Substitutions in an antibody Fv against a RidA family protein

Target, a RidA family protein from an unclassified Acidocella: MIHKRIRPFNTKDTYPEQRLDNDLCQAVVAGKTIYLRGQVAQDLDTRENVAVGDPSGQAEKVMANITLLLGECGAGLETICKVTVYLTDIRHREPVYRVLGRWMKGVYPVFTGLVVVALARPEWLVEVDIIAELP

Starting Fv: VH: QVQLQQSGADLVRPGASVKLSCTASGFDFTDYYMHWVKQRPEQGLEWIGRIDPFDGKTKYAPKFQDKATLTADTSSNTAYLQLSSLTSEDTAVYYCGREHKYDSWGQGTTLTVSS VL: DIVMTQSQKLMSTSVGDRVSITCKASQIVSYELAWYQQKPGQSPKPLIYLAMFRHTGVPDRFTGSGSGTDFTLTINNVQSDDLADYFCLQDYDFPLTFGAGTKLELK

This is the structural model for those sequences.
């Protein structure tokens, strides 16, 4: 109860094939600071992977998830301060950034973009971390 | 100042083809999916499909797969809906819309298919 | 195809009332639902996206709620300018599908 926690879950429910048992959540509000769990193209309610093989489509779903989670924290996209983008292939950078830019037009967040060896599931081509600040 | 200006009303004969246009201004045309929607009083709103003007990739509702062809011309910032083998069932108002949260729609184009 | 059902075809109301318009999906669509307003002779105007977020310029008296299969558009303190047709749209799965609409009129 020290911090507000949004959409708690256990990794055994999200990654049943990986034999994990960790209590996590989709977002934490600590004072004015909002920390989002890295978002992937997985629906927040059904847990279905969407846009498999489609980096732009995955980025669309990622931003829909981020928008919903920020809304549940009492914030909007304009409150985003830091964005970290994880890609599995550098060729996905341009199509992913085009989508993120569309959603965050006029927001001016700081960005870090990385290519990594893998994300937690092979279907995921992009993951996005968000730190935001309530006004 | 986002605007989607659609072509004017058209009257065509059954069996013909028609190409409806939607010209974008006030935003970067290649940054947004463009959608097309058909509206008839008795049938309501029906999604036809979408196009990504950046690379021309399309997705269609199955009902319109063999009826509609979506294209985009980035030099003129114009999206097109081509309808083929027209019948009286194609008489409708057609709208274009910009995807990003579906925040902007054109004014609509009335198509009448009459013999 | 996912069928979007708006069981209320016509609703009569008075200025100042609170009105709730419902939309039910035949399958789970999560939170990927939008609401539109359409007045005679006009194109649809966006109201709500992702079930609960107002588009720019939409008055606070319009609120969206629900998730999964059951969604509600609530209009508090109805104004004469709010008399229109209201449609839901799901964009969870292709093809995108609309509800048949609910007409709001002044009694």
């Amino acid at each position: 109860m020290i911090h507000k926690r949004i959409r708690p879950f256990n990794t055994k429910d999200t990654y049943p094939e990986q034999r994990l048992d960790n209590d996590l959540c989709q977002a934490v509000v600590a004072g004015k600071t909002i920390y989002l769990r890295g978002q992937v193209a997985q629906d927040l309610d059904t847990r279905e992977n969407v846009a498999v093989g489609d980096p732009s489509g995955q980025a669309e779903k990622v931003m829909a998830n981020i928008t919903l989670l920020l809304g549940e924290c009492g914030a909007g996209l304009e409150t985003i301060c830091k964005v970290t983008v994880y890609l599995t292939d550098i060729r996905h950078r341009e199509p992913v950034y085009r989508v993120l830019g569309r959603w965050m037009k006029g927001v001016y967040p700081v960005f870090t973009g990385l290519v990594v060896v893998a994300l937690a599931r092979p279907e995921w081509l992009v993951e996005v971390d968000i730190i935001a600040e309530l006004p | 100042q986002v605007q989607l200006q659609q072509s004017g009303a058209d009257l065509v004969r059954p069996g013909a083809s028609v190409k409806l246009s939607c010209t974008a201004s006030g935003f970067d045309f290649t940054d947004y999916y463009m959608h097309w929607v058909k509206q008839r009083p008795e049938q309501g709103l029906e999604w036809i499909g979408r196009i990504d003007p950046f690379d021309g990739k399309t997705k269609y509702a199955p009902k319109f797969q063999d009826k509609a062809t979506l294209t985009a011309d980035t030099s003129s910032n114009t999206a097109y809906l081509q309808l083929s083998s027209l019948t009286s069932e194609d008489t409708a108002v057609y709208y274009c819309g910009r995807e990003h949260k579906y925040d902007s729609w054109g004014q609509g184009t009335t198509l009448t298919v009459s013999s | 195809d996912i069928v979007m059902t708006q069981s209320q075809k016509l609703m009569s109301t008075s200025v100042g009332d609170r009105v709730s318009i419902t939309c039910k999906a035949s399958q789970i669509v999560s939170y990927e639902l939008a609401w539109y307003q359409q007045k005679p002779g006009q194109s649809p105007k966006p109201l709500i996206y992702l079930a609960m977020f107002r588009h720019t310029g939409v008055p606070d008296r319009f609120t969206g709620s629900g998730s999964g299969t059951d969604f509600t558009l609530t209009i508090n303190n109805v104004q004469s300018d709010d008399l229109a047709d209201y449609f839901c749209l799901q964009d969870y799965d292709f093809p995108l599908t609309f509800g048949a609409g609910t007409k709001l009129e002044l009694k």

H: and L: mark the binder's heavy and light chains, each numbered sequentially, and unprefixed residues belong to the target. The site spans two helices and a neighboring loop. The heavy chain mainly faces the helix carrying R98, R102 and W103. The light chain covers the other helix, from K61 to G71, and the acidic loop from D43 to E48.

All structures here are computed, and every binding outcome is a prediction from a modeled interface, not a measurement. Each variant is made from the best design so far, the parent, and compared with it.

Variant 1 is H:D31Y, in CDR-H1. The aspartate forms a salt bridge with K105, rests on R102 and hydrogen-bonds to R102 through its backbone. H:D31Y appears beneficial to predicted binding and is carried forward. The tyrosine keeps the backbone bond and lies against R98, which also gains a hydrogen bond from H:T30. These gains seem to outweigh losing the salt bridge and the bond from L:Y31 to the N65 backbone.

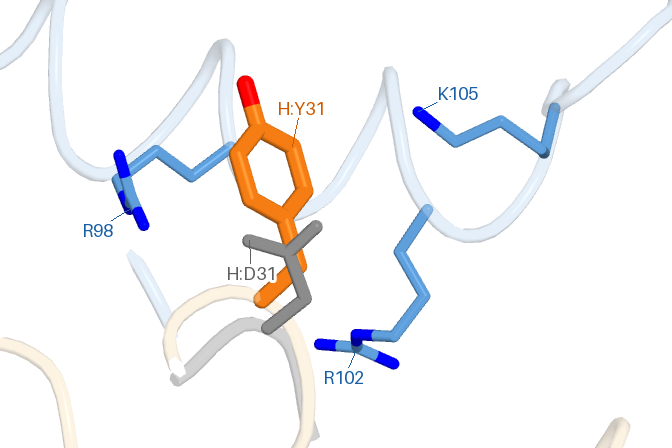
H:D31Y beside R98, R102 and K105, with the old side chain gray, the new one orange and target residues blue. The close-ups each come from a single predicted structure, whose polar contacts are dashed; the discussion ignores those that don't recur across predictions.

Variant 2 is H:Y31R+L:L50A. H:Y31 contacts R98 and R102, while L:L50, in CDR-L2, sits on A64 and T67. The change is predicted to hurt binding badly and is dropped. The Fv cannot be placed reliably on the target. Charge repulsion near the target's arginines and lost leucine packing are both plausible, but this pair does not separate them.

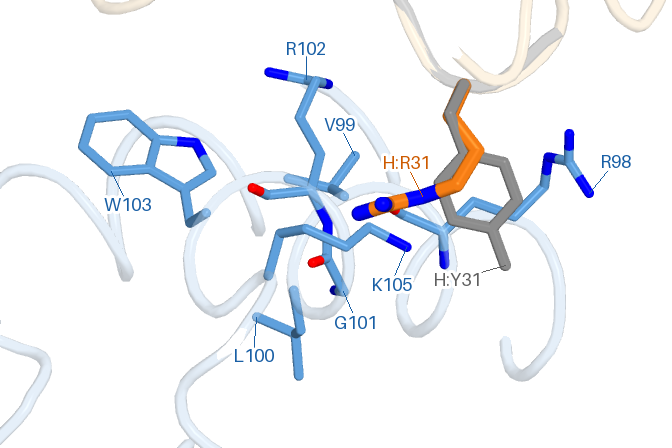
H:Y31R overlaid on the parent's pose, with R98 through W103 and K105.

Variant 3 is H:Y32L, replacing a CDR-H1 tyrosine that leans on R102. Predicted affinity falls sharply, and the parent stays. The model yields no trustworthy complex. A flat ring may support the arginine in a way that branched leucine cannot.

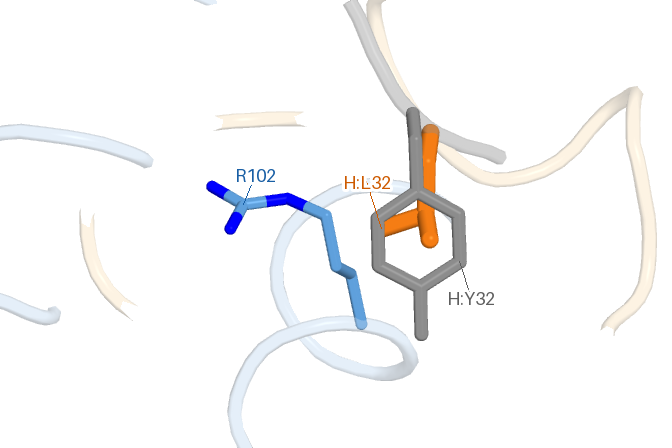
H:Y32L next to R102.

Variant 4 is L:Y31I, in CDR-L1, where the tyrosine touches L44 and L68. It is expected to bind less avidly than the parent and is set aside. Isoleucine retains only L68, probably because it is too short to span the gap between loop and helix.

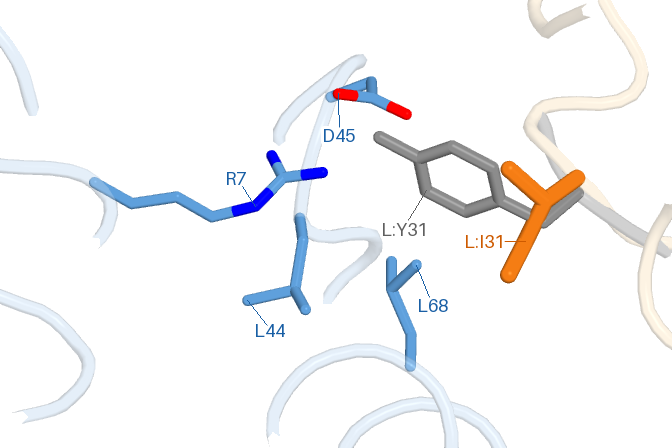
L:Y31I with R7, L44, D45 and L68.

Variant 5 is L:L50Y, at the leucine lying against A64 and T67. The substitution appears strongly detrimental to predicted binding and is not kept. No dependable binding geometry emerges. The ring may be too bulky for a position so close to the helix.

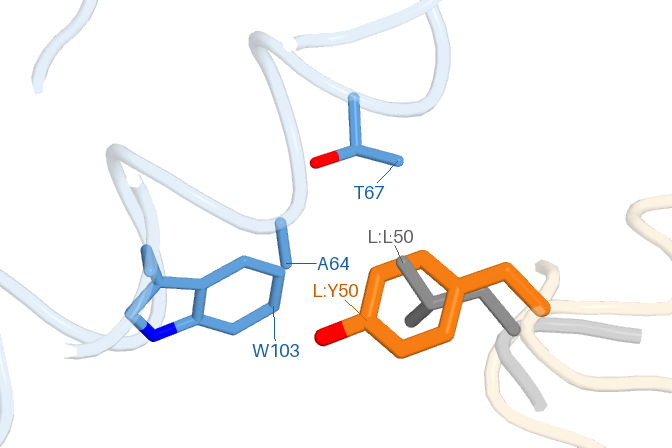
L:L50Y with A64, T67 and W103.

Variant 6 is H:F54W+H:H100Q. The CDR-H2 phenylalanine touches E94 and R98, and the CDR-H3 histidine has no consistent partner in the parent. The change helps modeled binding, and both substitutions enter the parent. H:W54 stays on R98, while H:Q100 fits against R102 and W103 and hydrogen-bonds to the R102 backbone. L:Y31 also recovers its bond to the N65 backbone. The glutamine's new contacts suggest an explanation, but neither substitution is tested alone.

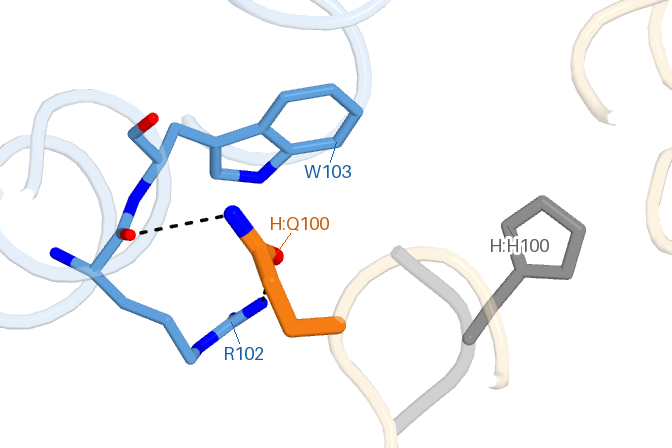
H:H100Q with R102 and W103.

Variant 7 is L:Y92K, in CDR-L3. The tyrosine rests on D43 and hydrogen-bonds to T46 and E48. Predicted affinity is roughly maintained, and the parent is unchanged. Lysine trades those contacts for a salt bridge with E48, while the bonds from L:S30 to D45 and from L:Y31 to the N65 backbone disappear. The charge pairing seems to offset the losses and no more.

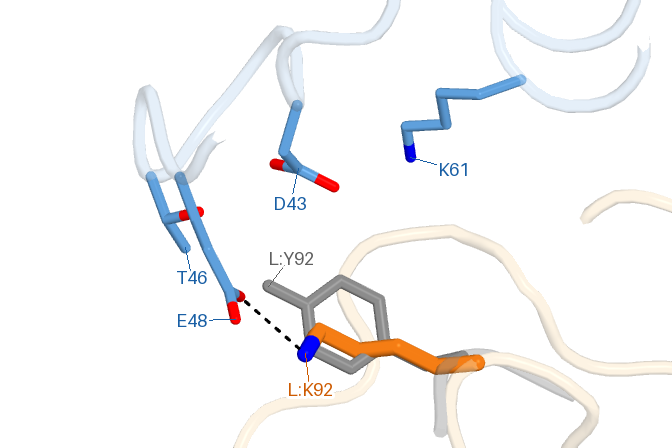
L:Y92K with D43, T46, E48 and K61.

Variant 8 is L:Y31N. In this parent the tyrosine contacts L44, A64 and L68 and hydrogen-bonds to the side chain and backbone of N65. The variant is predicted to bind less avidly and is dropped. Asparagine holds on to L68 alone, as isoleucine does, suggesting that a shorter side chain lacks the reach whether or not it is polar.

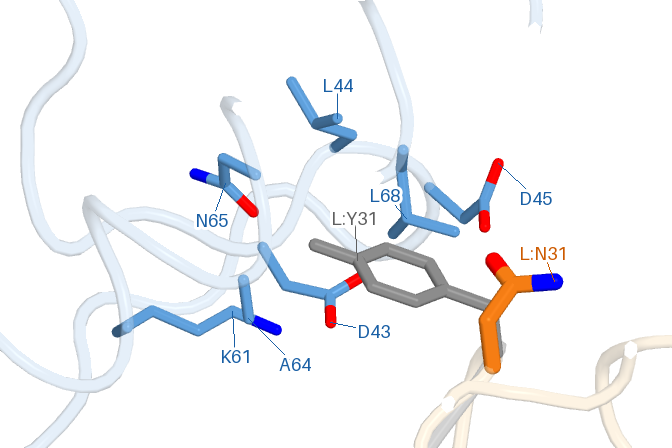
L:Y31N among D43, L44, D45, K61, A64, N65 and L68.

Variant 9 is H:T30D+L:S30Y. The CDR-H1 threonine hydrogen-bonds to R98 through side chain and backbone, and the CDR-L1 serine bonds to D43 and D45. The pair appears detrimental to predicted binding and is not adopted. H:D30 keeps only the backbone bond. L:Y30 lies on D43 and T46 and bonds to E48, while L:Y31 turns to D45, losing L44, A64 and the N65 backbone. L:M52 picks up L68. Either the lost hydroxyl bonds or the disturbance of L:Y31 could be responsible.

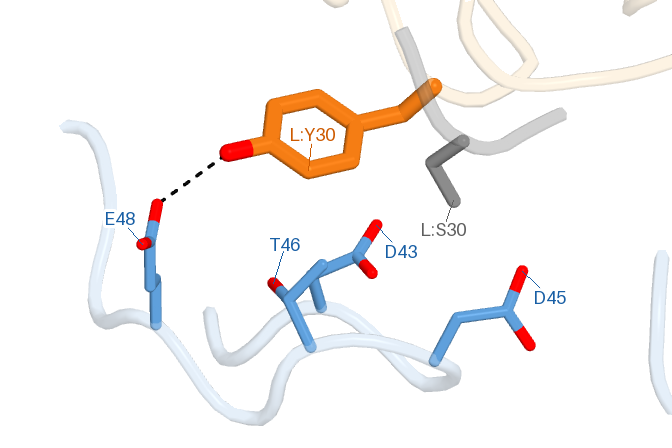
L:S30Y with D43, D45, T46 and E48.

Variant 10 is H:Y33W, at a CDR-H1 tyrosine in contact with E60. The change helps predicted binding and is carried forward. Tryptophan keeps E60 and extends to S56, so the larger ring probably covers more of the start of that helix.

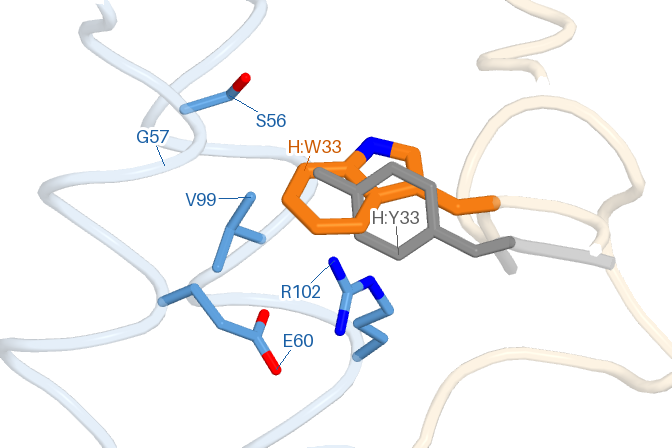
H:Y33W with S56, G57, E60, V99 and R102.

Variant 11 is L:L50A alone. The leucine now touches W103 as well as A64 and T67. Computed affinity decreases steeply, and the parent stands. The modeled complex is too uncertain to read, but alanine likely leaves a gap where leucine joins the two helices. This substitution could account for variant 2 by itself, leaving the effect of H:Y31R unknown.

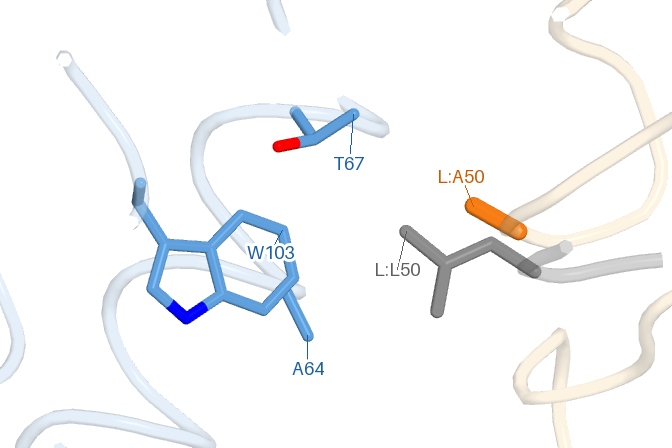
L:L50A with A64, T67 and W103.

Variant 12 is L:S30N, at the serine that hydrogen-bonds to D43 and D45. It is expected to bind far less avidly than the parent and is discarded. Asparagine bonds only to D43, and L:Y92 loses its bond to T46, although L:Y31 gains one to D45 and L:L50 reaches L68. Together with variant 9, this suggests that a small hydroxyl fits the acidic loop best, though the contacts do not fully explain so large a drop.

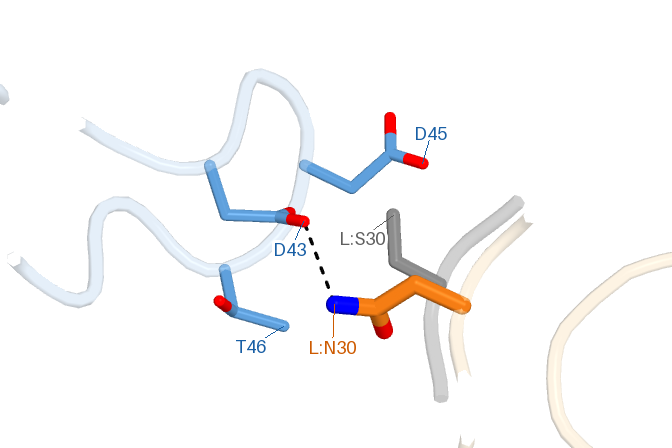
L:S30N with D43, D45 and T46.

Variant 13 is H:Y31D+L:Y31K. H:Y31 engages R98 and R102, and L:Y31 lies against D45 and L68 in this parent. The combination appears detrimental to modeled binding and is left behind. H:D31 exchanges R98 packing for its original salt bridge with K105. L:K31 keeps L68 and pairs with D45, which also bonds to L:S67, but the lysine sits near the positive R7. Undoing variant 1 and adding this repulsion may both contribute.

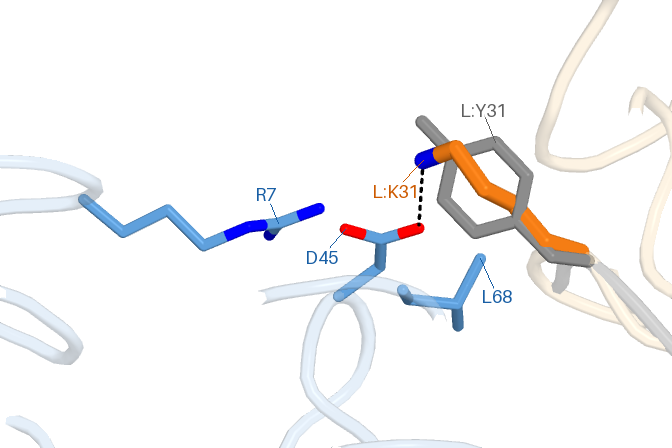
L:Y31K with R7, D45 and L68.

Variant 14 is L:D93K, at a CDR-L3 aspartate with no lasting target contact. The change is predicted to help binding and joins the parent. Lysine forms a salt bridge with E48, and elsewhere H:W54 gains contact with P95. Reversing the charge likely suits the acidic loop, and unlike L:Y92K it pairs with E48 without giving up existing contacts.

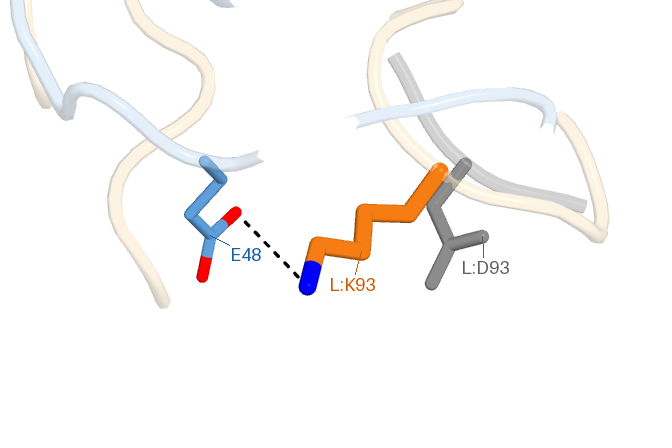
L:D93K next to E48.

Variant 15 is H:Y32M, again at the tyrosine resting on R102. Predicted affinity decreases greatly, so the tyrosine stays. Methionine still touches R102, and H:Q100 adds packing there, so the contacts do not explain the loss. With the leucine result, it hints that the aromatic ring matters, perhaps through a cation–π interaction.

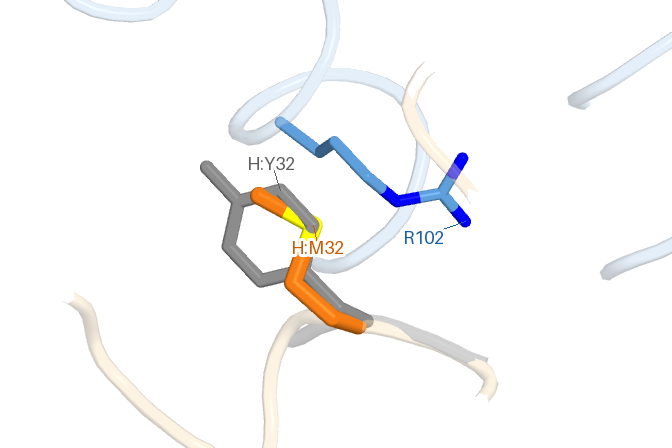
H:Y32M next to R102.

The best design is variant 14, which carries H:D31Y+H:Y33W+H:F54W+H:H100Q+L:D93K. Its interface is modeled with confidence, and it is predicted to bind far better than the starting Fv.

Final Fv: VH: QVQLQQSGADLVRPGASVKLSCTASGFDFTYYWMHWVKQRPEQGLEWIGRIDPWDGKTKYAPKFQDKATLTADTSSNTAYLQLSSLTSEDTAVYYCGREQKYDSWGQGTTLTVSS VL: DIVMTQSQKLMSTSVGDRVSITCKASQIVSYELAWYQQKPGQSPKPLIYLAMFRHTGVPDRFTGSGSGTDFTLTINNVQSDDLADYFCLQDYKFPLTFGAGTKLELK

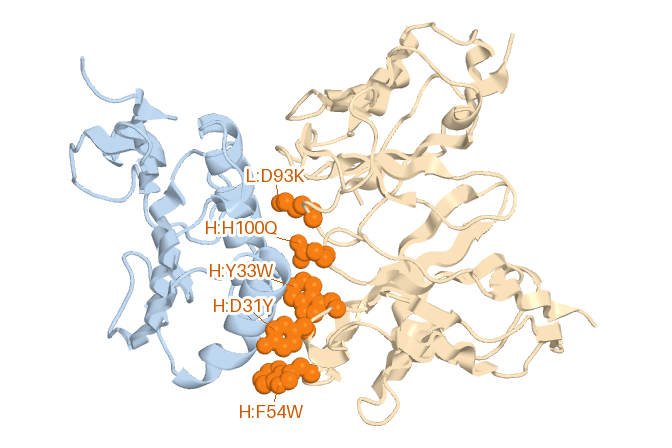
The final complex, with the target pale blue, the binder pale orange and side chains that differ from the start as orange spheres.

Against this target, the predictions favor aromatic heavy-chain residues over the helices: tyrosine at H:31 on R98, tyrosine at H:32 on R102, and tryptophan at H:33 on S56 and E60. H:W54 and H:Q100 are favored as a pair, lying along the helix from E94 to W103. On the light chain, they favor a small hydroxyl at L:30 for D43 and D45, a tyrosine at L:31 that reaches from loop to helix, and a medium-sized hydrophobic leucine at L:50 against A64, T67 and W103. A positive charge for E48 is best placed at the otherwise idle L:93, leaving L:Y92 intact.

The predictions most strongly disfavor aliphatic replacements at H:32, a much smaller or larger residue at L:50, and asparagine at L:30. Shortening L:Y31 also costs predicted binding. Charge matching alone is a weak guide here, since tyrosine is favored over a salt-bridging aspartate at H:31, and trading L:Y92 for a salt bridge brings no predicted gain.